# Designing a nanobody against a YgiT-type zinc finger protein

Target, a YgiT-type zinc finger domain-containing protein from Acidiferrobacter (possibly a single domain of it): MRNWFTRLKRHDPHAAPRLCERCASPSLKRQIATYPVDLTGRLAGRRVDVYRVELDRCRQCGHLMPTPEGQAKVKRCVKVGRKLFLKSLD

Starting nanobody: EVQLQASGGGLVQAGGSLRLSCAASGSFGSILSMAWYRQSPGKERELVAKSRRDSTRYADSVKGRFTISNDAAKNTVDLQMNSLKPEDTAVYYCNAEISVFDDGDFSIFSVWGQGTQVTVSS

The site combines a target strand, R47 to Y51, with a helical face running from K73 to F85 and the neighboring loops. The nanobody's CDR3 and framework W112 pair with the strand through backbone hydrogen bonds, while CDR1 and other CDR3 side chains meet the helical face. Numbering is sequential along each chain and follows no antibody scheme.

All structures and outcomes here are computed, not measured. Each variant is built on the current lead, initially the starting nanobody, and compared with it.

## The helical face

What do S30N in CDR1 and D105L in CDR3 do to the interaction? Prediction: they tighten it. Position 30 has no stable target contact before or after. Binder D105 forms a salt bridge with target R76, which leucine only grazes, so the contacts do not explain the gain. Both edits enter the current lead.

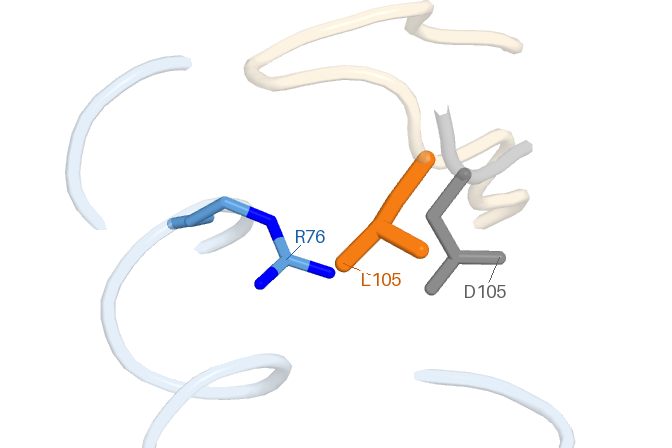
D105L beside target R76, with the old side chain gray, the new one orange and target residues blue. Only one of the repeated predictions is pictured each time, with dashes for its possible hydrogen bonds; a bond that most other predictions lack is treated as absent in the text.

Gain, loss or no change from the CDR3 edits L105F and V111F? Prediction: loss. Binder L105 brushes target R76 and V111 rests against target F85, but the variant has no reliable modelled pose. An aromatic ring may be too bulky at either position. Neither edit is kept.

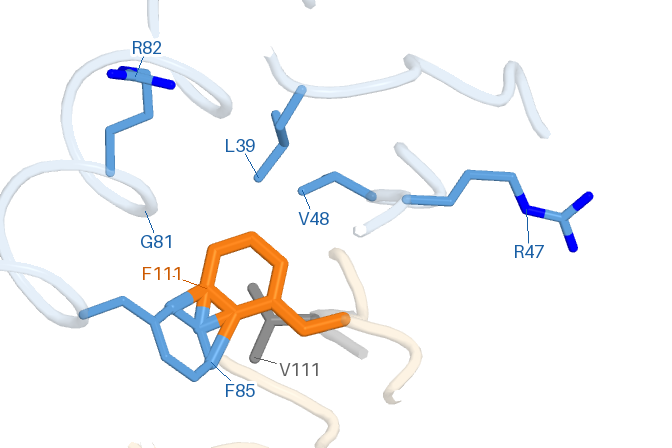
V111F among target R47, V48, G81 and F85.

Are F28L in CDR1 and F109Y in CDR3 likely to reinforce the interaction? Prediction: no, they likely undermine it severely. Binder F28 contacts target L84, and F109 nestles among target V48, V50, C77 and V80. The variant cannot be placed with confidence. Tyrosine's hydroxyl may suit that nonpolar pocket poorly, though F28L could also contribute.

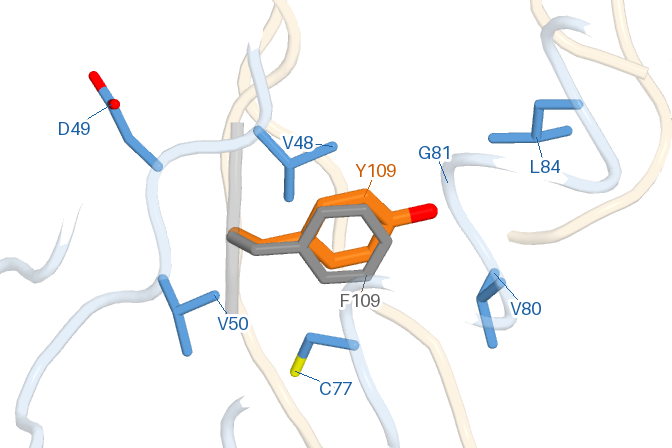
F109Y with target V48, V50, C77 and V80.

Are F28I and the CDR2 edit R52S positive, negative or null for affinity? Prediction: strongly negative, most likely. Binder F28 lies against target L84, whereas binder R52 has no lasting target contact. No dependable pose emerges, and the contacts cannot say which edit is responsible.

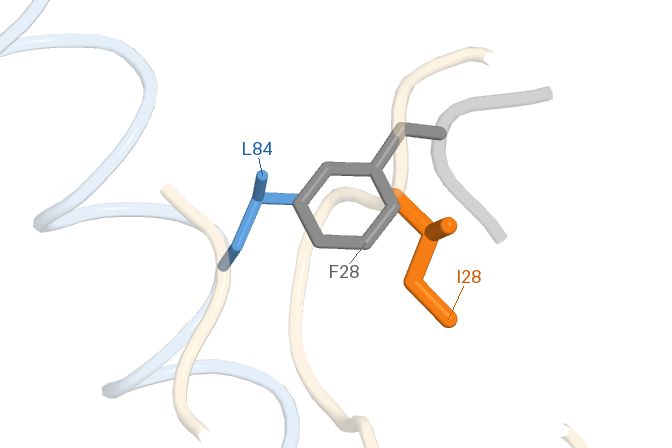
F28I near target L84, with the variant laid onto the earlier design's pose.

## CDR3 along the strand

Are D102R and S110D an upgrade over the current lead? Prediction: no, a steep downgrade. Binder D102 touches target R76. Binder S110 pairs its backbone with target D49, and both hydrogen-bonds to and lies against target Y51. The pose becomes uncertain, plausibly because each edit puts like charges together: arginine near R76, aspartate near D49.

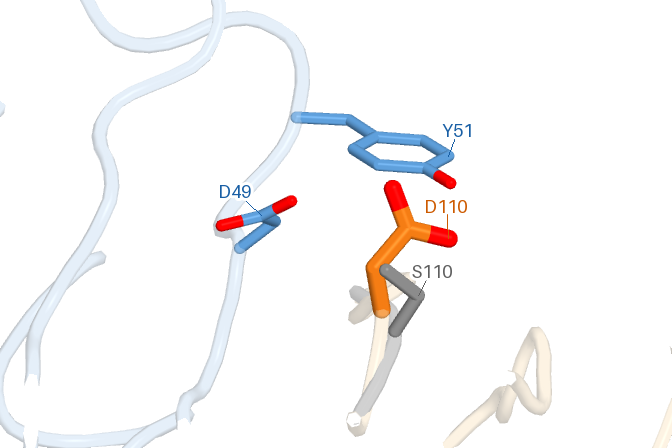
S110D by target D49 and Y51, overlaid on the earlier design's pose.

What does S110E alone do to the interaction? Prediction: it loosens it greatly, leaving no trustworthy pose. One edit here is therefore enough to upset the model. Glutamate probably brings unwelcome charge toward target D49, and may be too long to copy serine's bond to Y51.

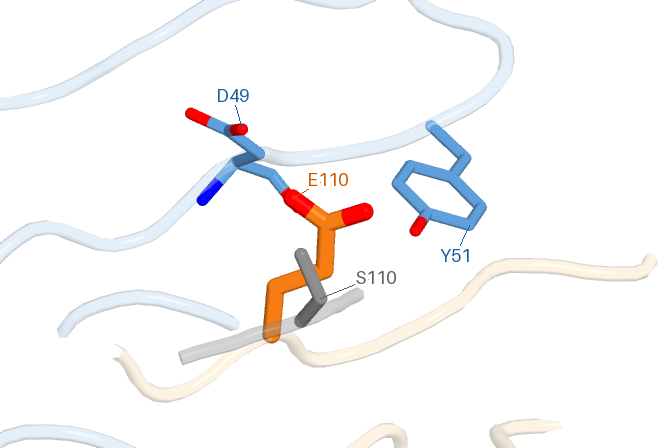
S110E by target D49 and Y51, overlaid on the earlier design's pose.

Gain, loss or no change from F109G? Prediction: a large loss, with no convincing pose. Glycine removes the ring that links target V48 and V50 on the strand to C77 and V80 on the helix. That presumably empties the pocket and makes the paired backbone more flexible.

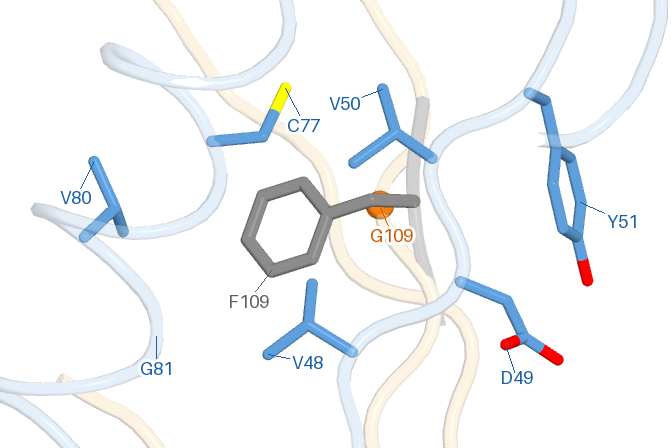
F109G amid target V48, V50, C77 and V80, overlaid on the earlier design's pose.

Are L105R and F109N likely to reinforce the interaction? Prediction: no, they likely weaken it sharply. The model finds no settled pose. Arginine at 105 would bring positive charge near target R76, and asparagine would replace the pocket's ring with a small polar amide. Either could do harm.

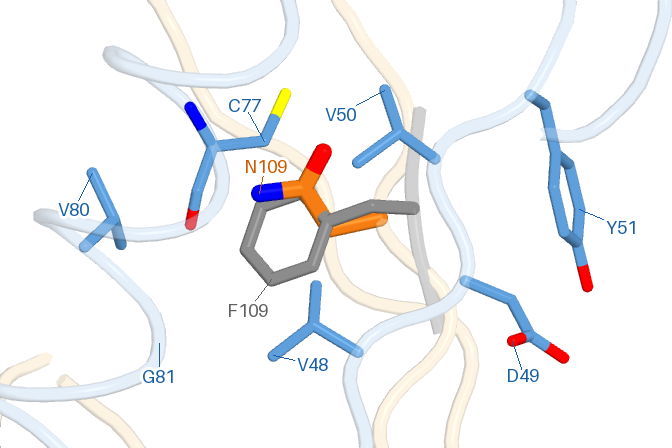
F109N amid target V48, V50, C77 and V80, overlaid on the earlier design's pose.

Is V111E positive, negative or null for affinity? Prediction: strongly negative, most likely. Valine makes a hydrophobic contact with target F85, and with glutamate the pose is unreliable. The likely cost is burying a charge against a nonpolar surface.

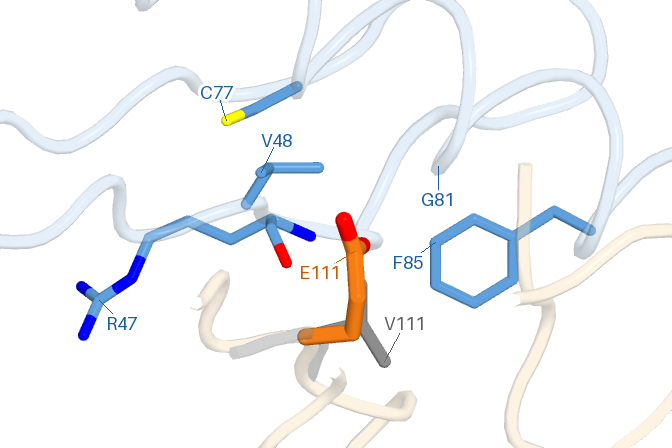
V111E near target V48 and F85, overlaid on the earlier design's pose.

Are I108F and S110N an upgrade over the current lead? Prediction: no, a downgrade. Both positions keep their backbone bonds and their contacts with target Y51, and N110 also leans on target D49. Elsewhere, binder Q3 trades target S88 for a backbone bond to F85, while binder I98 and V111 reach target L84 and V48. These contacts offer no clear reason for the loss, and the current lead stays.

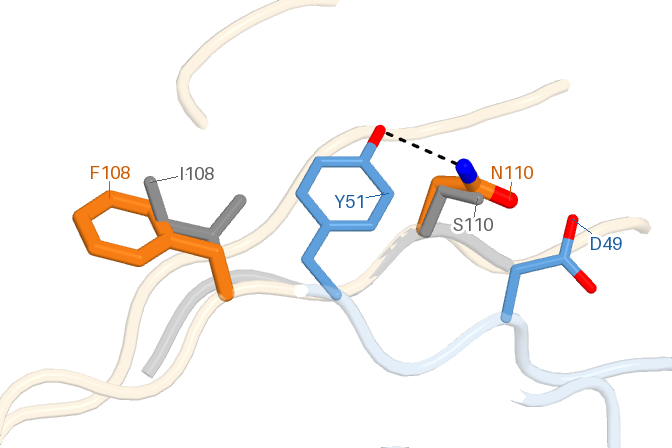
S110N and I108F alongside target D49 and Y51.

## Around target R76 and Y51

What do F28I and the CDR3 edit S107D do to the interaction? Prediction: they tighten it greatly. Binder I28 keeps target L84 and adds K83. At 107, serine's hydrogen bond to target R76 becomes a salt bridge, and aspartate also touches target K73 and C77, although binder F109 loses target V50.

An acid plausibly suits this basic patch, but the edits share the credit. I28 is evidently tolerated here, which casts suspicion on R52S in the earlier pairing. Both F28I and S107D join the current lead.

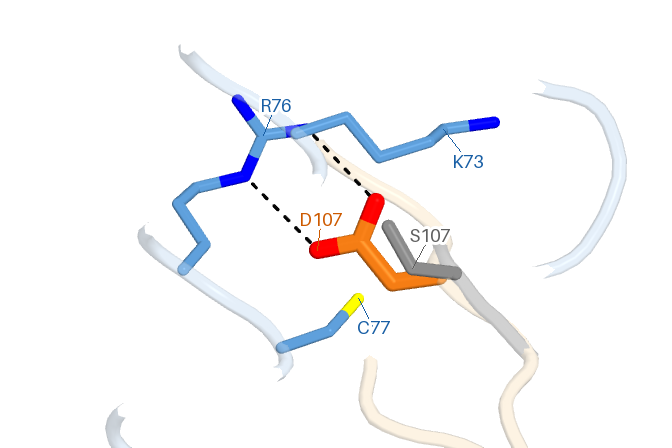
S107D with target K73, R76 and C77.

Gain, loss or no change from V100S and D102E in CDR3? Prediction: essentially no change. Binder V100 only skims target V80, and D102 now has no stable contact. Both replacements rest against V80, and binder I98 reaches target L84. Polar side chains may earn little against a valine. Neither edit is kept.

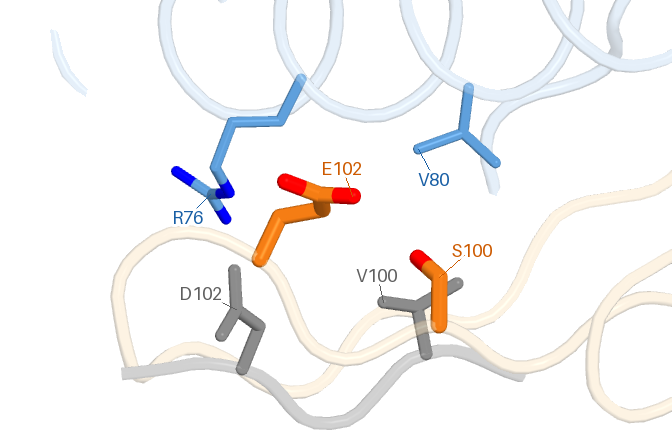
V100S and D102E near target R76 and V80.

Is I108W likely to reinforce the interaction? Prediction: yes, likely reinforced. Tryptophan keeps the backbone bond and packing with target Y51 and extends to target R52. Binder F109 regains target V50 and V111 picks up V48, while binder E97 loses its hydrogen bond to Y51. The broad indole probably covers this end of the strand better. I108W is carried forward.

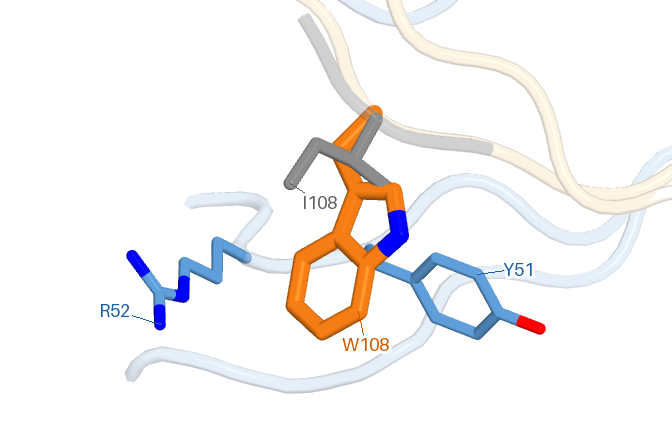
I108W beside target Y51 and R52.

Are G26I in CDR1 and D107N positive, negative or null for affinity? Prediction: strongly negative, most likely. Position 26 stays clear of the target. N107 still touches target C77, but the salt bridge to R76 becomes an ordinary hydrogen bond.

Binder Q3 and L4 also lose target L84, and F109 loses V50, while binder I98, V100 and F109 gain target L84, V80 and G81, respectively. The lost charge is a plausible cause, though replacing glycine could also distort CDR1.

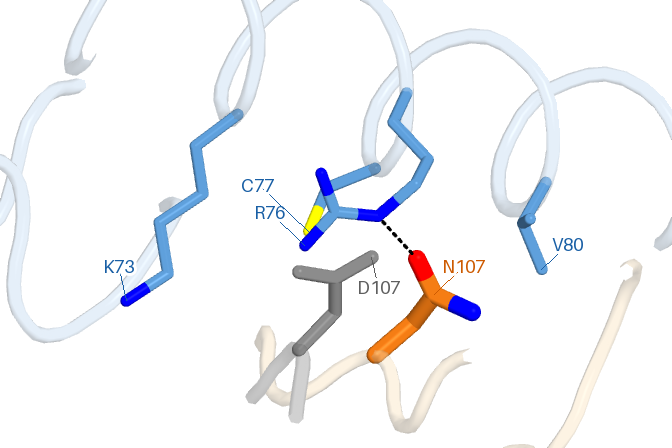
D107N with target K73, R76, C77 and V80.

## Between strand and helix

Are L105W and F109V an upgrade over the current lead? Prediction: no, a major downgrade, with no credible pose. Binder L105 now rests on target R76, where tryptophan might crowd it. Valine is hydrophobic but probably too short to span target V48, V50, C77 and V80 as F109 does.

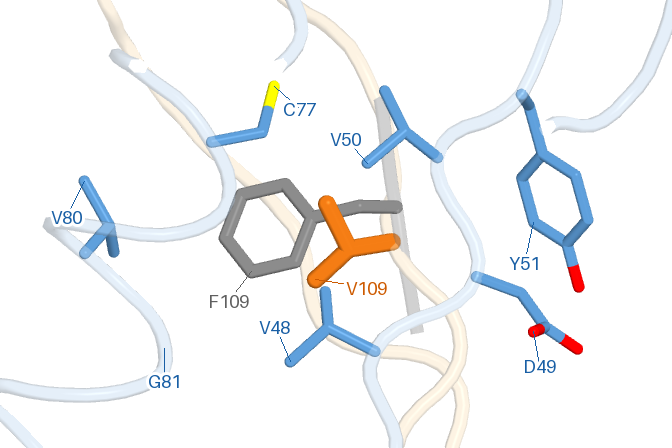
F109V amid target V48, V50, C77 and V80.

What does F109W do to the interaction? Prediction: it loosens it greatly, and the pose is no longer dependable. Tryptophan is aromatic like phenylalanine, yet larger and differently shaped. Taken with the glycine result, this suggests a pocket that needs filling but has little room to spare.

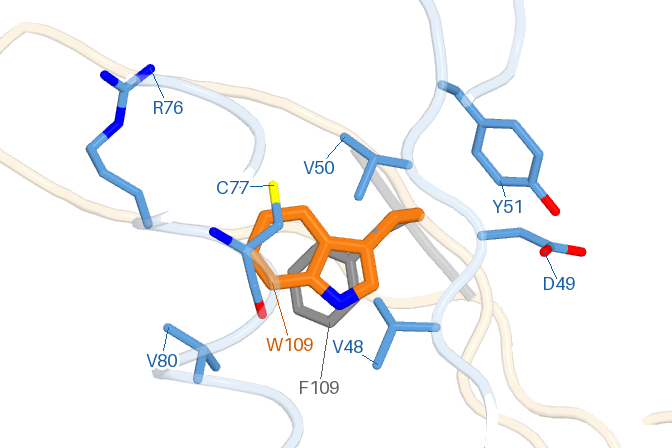
F109W amid target V48, V50, C77 and V80, overlaid on the earlier design's pose.

Gain, loss or no change from W108I and F109Y? Prediction: a large loss, without a reliable pose. The edits undo the tryptophan that reaches target R52 and add a hydroxyl to the pocket's ring. Earlier leads hold their pose with I108, so tyrosine is the likelier cause, though it is never tested alone.

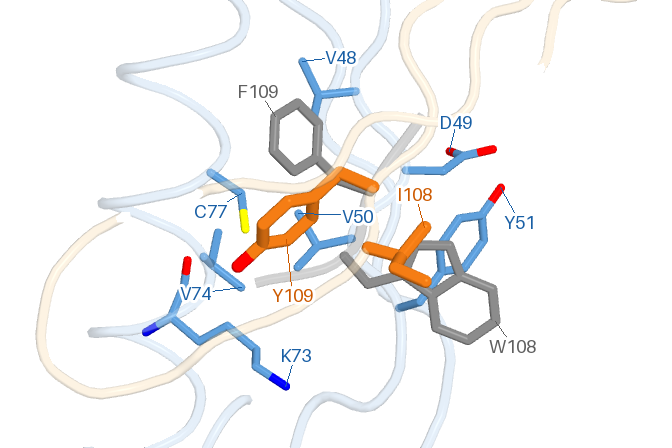
F109Y and W108I near target V48, V50, Y51 and C77, overlaid on the earlier design's pose.

## What the target wants

The best design carries F28I, S30N, D105L, S107D and I108W. Its modelled interface is confident, and it is predicted to bind far better than the start.

Final nanobody: EVQLQASGGGLVQAGGSLRLSCAASGSIGNILSMAWYRQSPGKERELVAKSRRDSTRYADSVKGRFTISNDAAKNTVDLQMNSLKPEDTAVYYCNAEISVFDDGLFDWFSVWGQGTQVTVSS

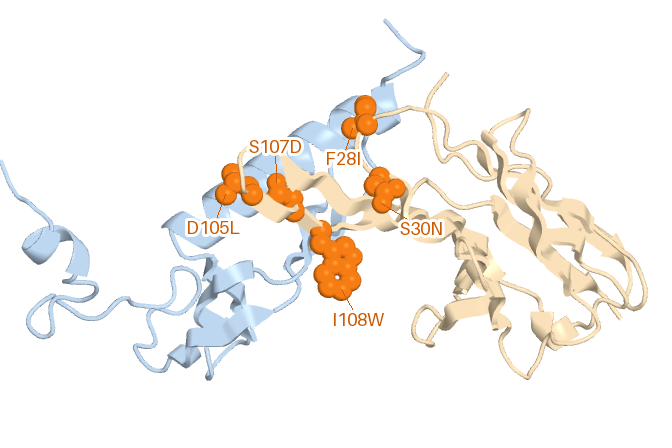
The final complex, with the target pale blue, the binder pale orange and side chains that differ from the start as orange spheres.

The predictions favor a binder that pairs positions 108, 110 and 112 with the backbone of target Y51, D49 and R47. Along that stretch, they favor tryptophan at 108 over target Y51 and R52, phenylalanine at 109 between strand and helix, a small neutral serine at 110, and hydrophobic valine at 111 against target V48 and F85.

On the helical face, they favor aspartate at 107 for a salt bridge with target R76, leucine at 105 beside it, and isoleucine at 28 against target V80, K83 and L84. Each of these choices rests on paired edits.

The predictions argue against acids at 110 or 111 and against replacing F109, where every variant tried is computed to be far worse. More tentatively, they discourage positive charge near target R76 and the loss of the negative charge at 107.